Tuning a nanobody against an archaeal PUA domain

A surface that mixes acidic, basic and nonpolar side chains poses an awkward problem. A binder must repay the cost of stripping water from each charge it covers, while also fitting the greasy patches in between. Here that surface belongs to a PUA domain-containing protein from Archaea, and the binder is a nanobody.

Target: MSAKRRYPLRDSTVREIIKELSPKFGDKIKDIFGKLVEIAELENGAEVIISDGEPILVRTEEEIFPLIPAARSLPLKRVTIDMGAVGPITDGADVMAPGVVDANEEIAPGEIVGIEDERHHKLLALGIALREGSSLPGERGKAIKNLHHVGDEFWDLLKIL

Starting nanobody: QVQLVESGGGLVQAGGSLRLSCAASGFISSLTETYWYRQAPGKEREWVAAISRLGSNKRYADSVKGRFTISRDNAKNTVYLQMNSLKPEDTAVYYCNVDDDGLFGGAISYWGQGTQVTVSA

A model of the two together, with the target as the first chain:
């Protein structure tokens, strides 16, 4: 996957992006934006926001979300998965309720959440919660839709751009 | 090459306080996190706290919430763990950890040698 075009964004456009993201990620979202903000338009139609040379955000037709390195600086509510679920999640699988060890109870359905392992508590993926936080652990069913994970196509952009 | 050195451990009575430091040398990615873990004798290493590079996101294990505070001074390339209201069960060797993802991947995990914290009843 490669960029068709890459160019600086106007300050007003950056402010609009921050305003769009603040309800989802809080006011701390502005902190991932540096002095030079660029956009890269990818061949698949997705857009990557680049701050001071570092890719920080992806916009698709469906969602705008931070890339995992930038997401580490955001106050995302976290869901902890068991070690058996790590492999499937890093292969792109959705998080199933039996794989959830713990979850922030304040998570709302539709919220973008951070997914971390139970041993080291390192951010492995971002997902969209399909249930409220208290219902994420369970005996069966999908709990979180996988949105972006280490090793996916967006992760590979971090190495190229 | 990154090197991490923990300091500030020692012997303290229950209810007391200690401040641990994790000083890093070398280049670390601007987006990486710094973690504290601890390992008590005969137990597995457990996570204690994490802080983002900018200090904007701080996370804690339930067992230490409200008692421990993680912070950082980027000018000194040092992360701190302020431990208040210490309990005998906090006795452990405390380790700091940084994963160096390079600019955006290629994880290399760096660990310090640890600092002993002993909390007497």
């Amino acid at each position: 996957m490669s960029a068709k075009r890459r160019y600086p964004l106007r300050d007003s456009t950056v402010r609009e992006i921050i305003k769009e993201l603040s309800p989802k990620f809080g006011d701390k979202i502005k902190d991932i934006f540096g002095k030079l903000v660029e956009i890269a338009e990818l061949e698949n139609g997705a857009e990557v926001i680049i701050s001071d040379g570092e890719p920080i955000l992806v916009r698709t037709e469906e969602e705008i979300f931070p890339l995992i390195p930038a997401a580490r600086s955001l106050p995302l509510k976290r869901v902890t998965i068991d070690m058996g679920a790590v492999g499937p999640i890093t292969d792109g699988a959705d998080v199933m309720a039996p794989g959830v060890v713990d979850a922030n109870e304040e998570i709302a359905p539709g919220e973008i959440v951070g997914i971390e392992d139970e041993r080291h508590h390192k951010l492995l993926a971002l997902g969209i919660a399909l249930r409220e936080g208290s219902s994420l652990p369970g005996e069966r069913g999908k709990a979180i839709k996988n949105l972006h994970h280490v090793g996916d196509e967006f992760w590979d952009l971090l190495k190229i751009l | 090459q990154v090197q991490l050195v923990e300091s500030g451990g020692g012997l303290v009575q229950a209810g007391g306080s200690l401040r641990l430091s994790c000083a890093a040398s070398g280049f670390i990615s601007s987006l990486t996190e710094t973690y504290w873990y601890r390992q008590a004798p005969g137990k597995e290493r457990e996570w204690v706290a994490a802080i983002s590079r900018l200090g904007s996101n701080k996370r804690y294990a339930d067992s230490v919430k409200g008692r421990f505070t993680i912070s950082r001074d980027n000018a000194k390339n040092t992360v701190y763990l302020q431990m208040n209201s210490l309990k005998p069960e906090d006795t452990a060797v405390y380790y700091c950890n940084v994963d160096d993802d390079g600019l955006f991947g290629g994880a290399i995990s760096y660990w310090g040698q640890g600092t002993q914290v002993t909390v007497s009843a």

Residues are numbered sequentially along each chain, not by an antibody convention. Every structure and binding verdict here is a prediction from modelling, not a measurement. Each design is built on and compared with the best so far, called the reference. The first reference is the starting nanobody, whose placement on the target is uncertain.

The first design makes two substitutions in the binder's CDR1 loop, Leu31Gln and Glu33Tyr. Neither original residue has contacts that can be trusted. The pair seems to hurt predicted binding and is dropped. It removes a nonpolar side chain and a negative charge, but with the placement still unsettled, neither loss can be blamed.

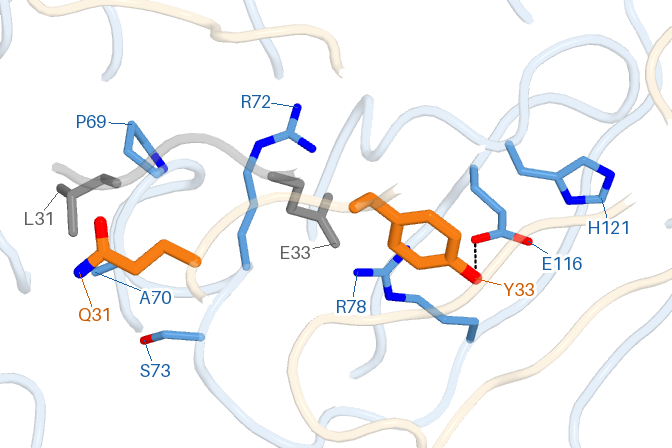
Leu31Gln and Glu33Tyr near target Pro69, Arg72 and Arg78, with old side chains gray, new ones orange and target residues blue. Dashes in these pictures mark polar contacts in a single prediction; only those that persist from model to model count as bonds in the text.

The next design combines Leu31Phe in CDR1 with Ser52Gly and Ser56Arg in CDR2, again at positions without known partners. With these introduced, the predicted affinity falls. The variant finds no reliable position either, so contacts offer no explanation, and the starting nanobody remains the reference.

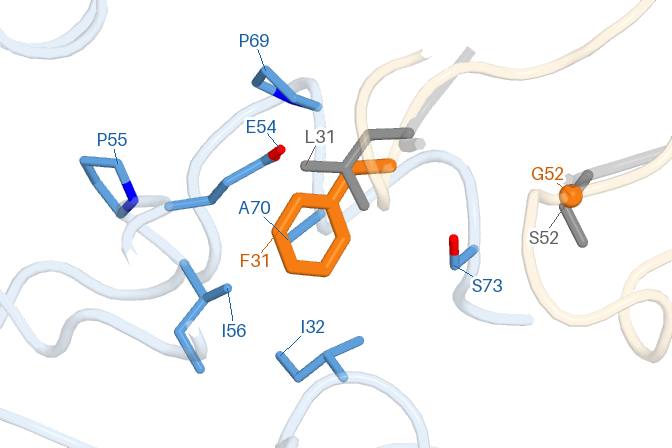
Leu31Phe and Ser52Gly, with target residues including Ile32, Glu54 and Ser73.

Arg59His replaces a long, positive CDR2 side chain, whose partners are likewise unknown, with a shorter, mostly neutral ring. With it, the binder is predicted to bind less avidly. Lost reach or charge could be responsible, although the model is too uncertain to say. Arg59 stays.

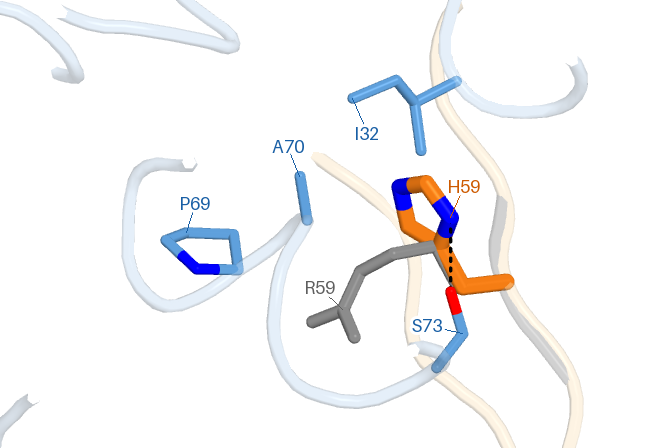
Arg59His with target Ile32, Pro69, Ala70 and Ser73, the old binder laid onto the new pose.

Gly102Arg puts a large, charged side chain into CDR3, where the glycine has no assignable contacts. The substitution seems to help predicted binding, and this design becomes the reference. The model now settles enough for an interface to be described, yet Arg102 has no consistent partner in it. The benefit may be indirect, since replacing glycine narrows the shapes a loop can take.

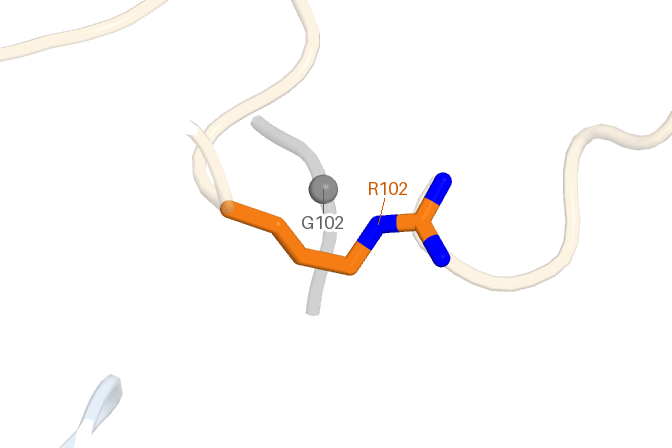
Gly102Arg, with no target residue close enough to be drawn.

Ser52Gly is now tried alone. In the reference, this CDR2 serine just grazes Arg72 and Ser73 of the target. With glycine introduced, the computed affinity drops and the placement becomes uncertain again. Such light contact hardly accounts for that, so the serine may help hold the loop in shape. It is retained.

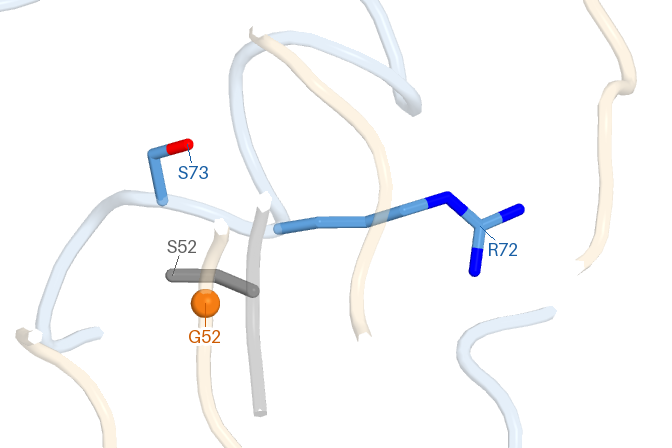
Ser52Gly beside target Arg72 and Ser73.

Glu33Leu, Tyr35Met and Asp99Ile come as a set. The binder's Glu33 rests against target Arg72 and forms a salt bridge with it. Tyr35 lies against target Lys122, which is also the salt-bridge partner of Asp99 in CDR3. With all three changes, the binder is expected to bind far less avidly, and the set is discarded. No dependable pose remains. Nonpolar side chains cannot compensate the two positive charges, which is a likely cause, though the shares of the three substitutions cannot be separated.

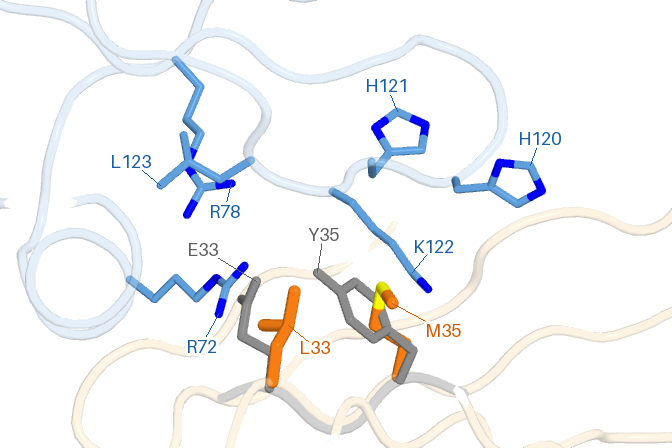
Glu33Leu and Tyr35Met near target Arg72, Arg78 and Lys122, the variant laid onto the earlier design's pose.

Ser52Asn and Ser56Glu both alter CDR2, where Ser52 brushes target Arg72 and Ser73, and Ser56 sits against target Lys28. The pair seems to hurt modelled binding, and both serines stay. A glutamate near a lysine looks attractive on paper, but the pose turns unreliable and no such pairing can be established. Either larger side chain might disturb the loop.

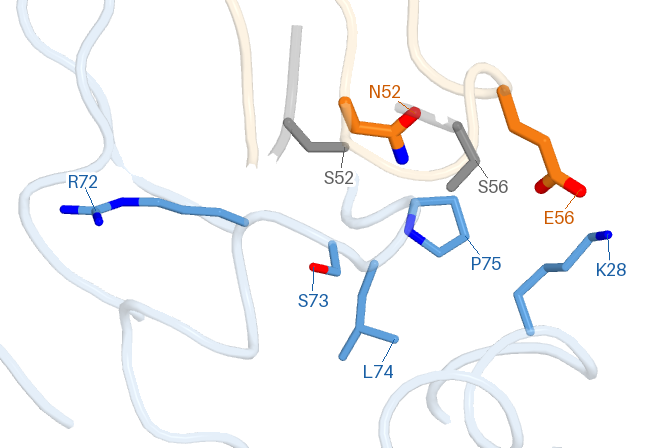
Ser52Asn and Ser56Glu near target Lys28, Arg72 and Ser73.

In CDR3, Phe104Arg is combined with Ala107Pro. Phe104 makes only glancing contact with target Lys159, and Ala107 has no regular partner. With these introduced, the predicted affinity rises, and both enter the reference. Arg104 only skims target Asp156, whereas Pro107 settles against target Val150 and Trp155. Proline offers a nonpolar ring and stiffens the backbone, both plausible advantages here, but this design cannot divide the credit.

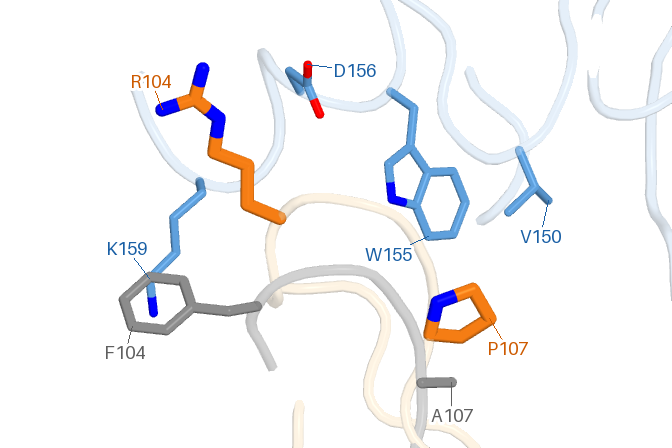
Phe104Arg and Ala107Pro with target Val150, Trp155, Asp156 and Lys159.

Pro107Glu exchanges that ring, which lies on Val150 and Trp155, for a flexible acid. With it, the binder may well bind less avidly, according to the model. Glu107 loses Val150 and scarcely reaches Trp155, and a new contact between binder Leu31 and target Glu54 does not make up the difference. A charged group probably suits this nonpolar patch poorly, so proline is kept.

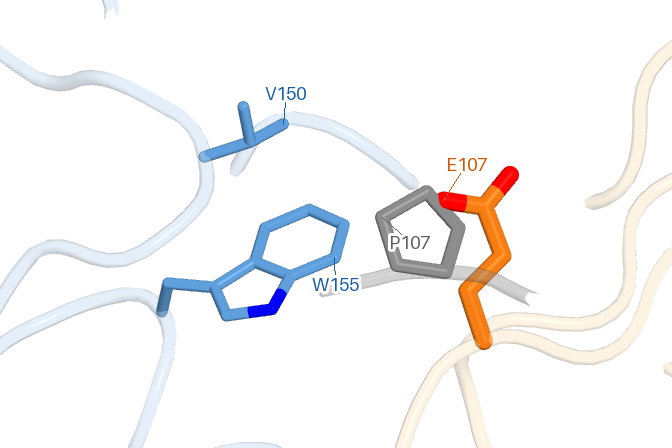
Pro107Glu beside target Val150 and Trp155.

Asp99Tyr changes only the CDR3 acid that pairs with target Lys122. It seems to hurt predicted binding severely and is rejected. The binder can no longer be placed with any certainty. Both designs that replace Asp99 fare very badly, suggesting that this position needs a compact negative charge for which neither aliphatic nor aromatic bulk can stand in.

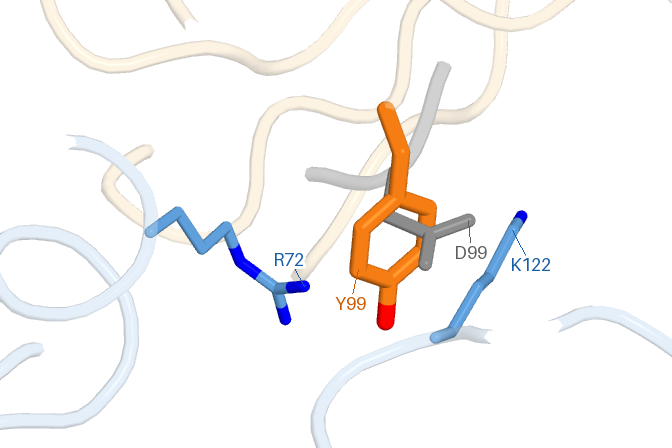
Asp99Tyr near target Arg72 and Lys122.

Another CDR3 design joins Leu103Phe, Arg104Asn and Pro107Tyr. Leu103 and Arg104 lightly touch target Trp155 and Asp156 respectively, while Pro107 covers Val150 and Trp155. With the three introduced, the modelled affinity falls, leaving the reference unchanged. Phe103 holds no lasting contact, Asn104 grazes target Lys159, and Tyr107 leaves the nonpolar patch to hydrogen-bond with target Lys122. The binder's Asp101 also loses its contact with target Pro69. The loop appears to shift, and the new hydrogen bond may be poor payment for the lost packing.

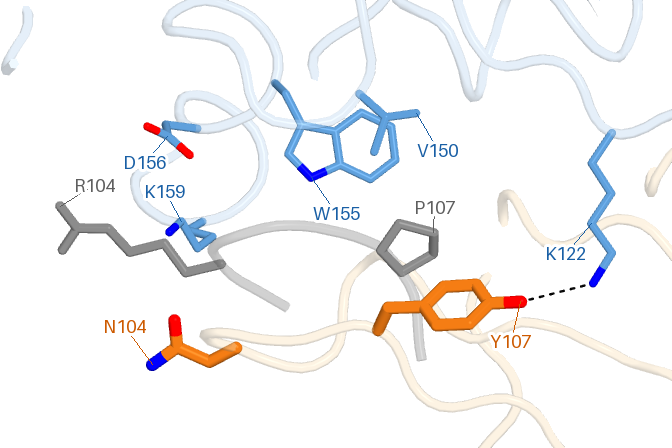
Arg104Asn and Pro107Tyr among target Lys122, Val150, Trp155, Asp156 and Lys159.

Arg104Lys keeps the positive charge at a position that only just reaches target Asp156. With lysine, the binder is predicted to bind less avidly, so arginine stays. Lys104 skims target Lys159 instead, and binder Leu31 picks up target Glu54. The nearby like charge may be unwelcome, but contacts this faint do not really explain the result.

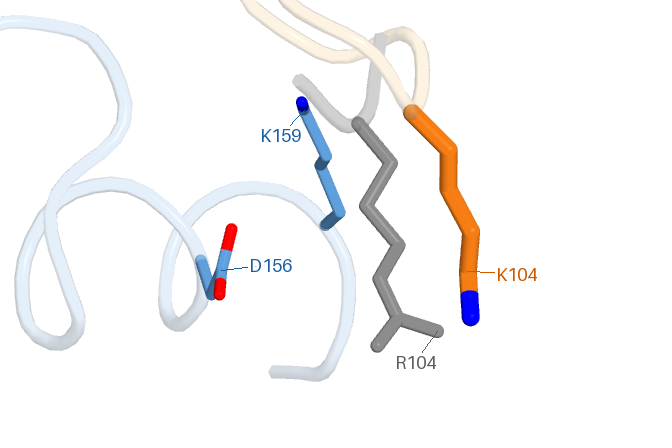
Arg104Lys near target Asp156 and Lys159.

Tyr35Ile replaces the CDR1 aromatic ring that lies against target Lys122. It seems not to matter for predicted binding, and the reference keeps its tyrosine. Ile35 rests on the same lysine. A lysine's hydrocarbon stem can accept either kind of neighbour, so packing probably counts for more here than the ring or its hydroxyl.

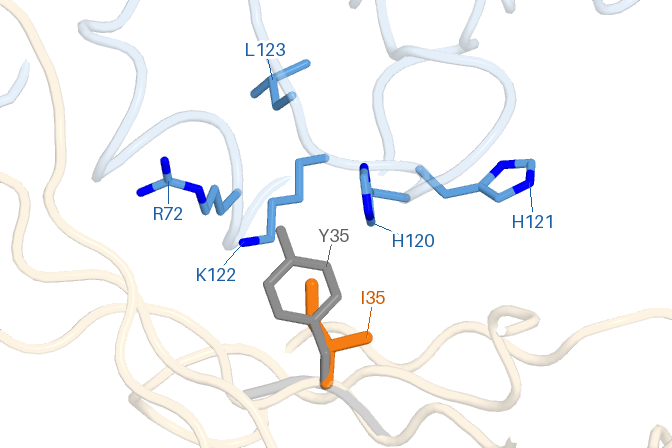
Tyr35Ile with target Arg72, His120, His121 and Lys122.

Gly55Asn adds a small amide in CDR2, where the glycine has no persistent contact. With it introduced, the predicted affinity rises sharply, and the design becomes the reference. Asn55 fits against target Asp31 and Ser73, hydrogen-bonding to the aspartate and to the serine's backbone. The binder's Ser56 gives up its hydrogen bonds to target Lys28 and Ser73, but Leu54 now meets target Ile32. Binder Leu31 gains contact with target Glu54 and a backbone hydrogen bond to Arg72. Asparagine can donate hydrogen bonds and tolerates many of the turn conformations that glycine favors, so it plausibly ties two target helices to the loop and reseats its neighbours.

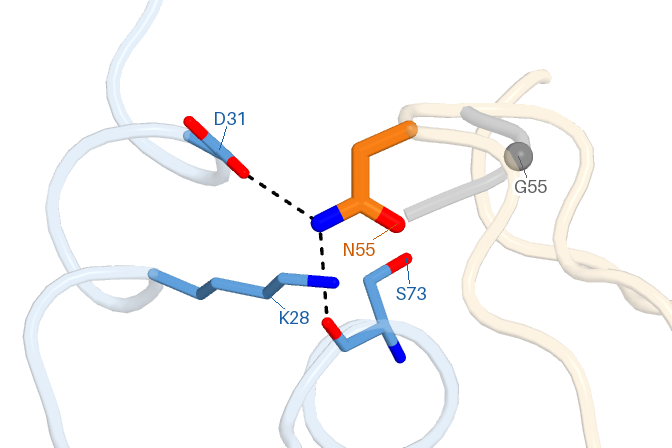
Gly55Asn near target Lys28, Asp31 and Ser73.

Ser30Arg, Asn57Leu and Arg104Gly alter one position in each CDR. Ser30 has no stable partner, Asn57 rests on target Ser73, and Arg104 now lies against target Lys159. With all three, the binder is expected to bind more avidly, and they are carried forward. Arg30 forms a salt bridge with target Glu54 and a hydrogen bond to the backbone of target Ser51. Leu57 spreads across target Lys28, Ser73, Leu74 and Pro75, while Gly104 merely brushes Trp155.

Elsewhere, binder Leu31 adds target Ala70, Glu33 pairs with Arg78, and Asp99 shifts its packing from Lys122 to Arg72. Binder Asn97 loses a hydrogen bond to Lys122, and Pro107 leaves Trp155. The new charge pairs, the broader nonpolar contact and the removal of an arginine from beside a lysine could all contribute, but none is tested alone.

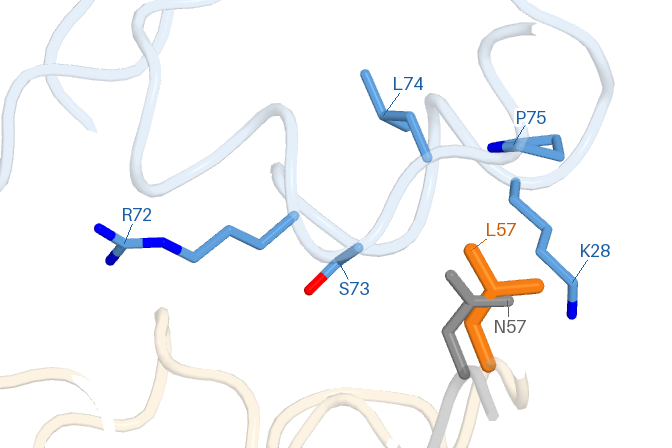
Asn57Leu with target Lys28, Arg72, Ser73, Leu74 and Pro75.

This design is the best overall, with a confidently modelled interface and far better predicted binding than the start. Relative to the starting nanobody, it carries Ser30Arg, Gly55Asn, Asn57Leu, Gly102Arg, Phe104Gly and Ala107Pro.

Final nanobody: QVQLVESGGGLVQAGGSLRLSCAASGFISRLTETYWYRQAPGKEREWVAAISRLNSLKRYADSVKGRFTISRDNAKNTVYLQMNSLKPEDTAVYYCNVDDDRLGGGPISYWGQGTQVTVSA

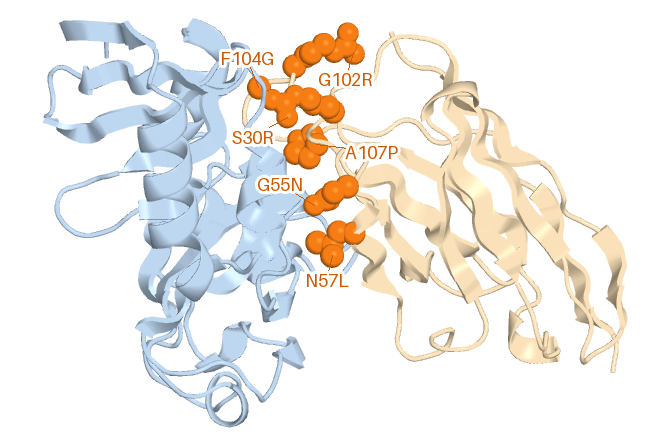
The final complex, with the target pale blue, the binder pale orange and side chains that differ from the start as orange spheres.

For this target, the predictions favor acids facing its basic centre. In the final model, binder Asp99 and Asp101 pair with target Arg72, and Glu33 pairs with Arg78. Arginines at binder positions 30 and 59 answer the flanking target acids, Glu54 and Glu116, although Arg59 also sits close to the like charge of Arg78. The clearest single gain comes from a small hydrogen-bonding amide at position 55, facing target Asp31 and Ser73.

Around these polar contacts, the models favor nonpolar packing: binder Leu31 on target Pro69 and Ala70, Leu54 on Ile32, and Leu57 on Leu74 and Pro75. Framework residues Tyr37 and Trp47 meet target His120 and His121, and position 35 accepted either tyrosine or isoleucine against Lys122. Ser52, Arg102 and Pro107 seem worth keeping, perhaps partly for loop shape. The predictions argue against glycine at 52, histidine at 59, lysine at 104, glutamate at 107 and, most strongly, trading Asp99 for a bulky uncharged side chain.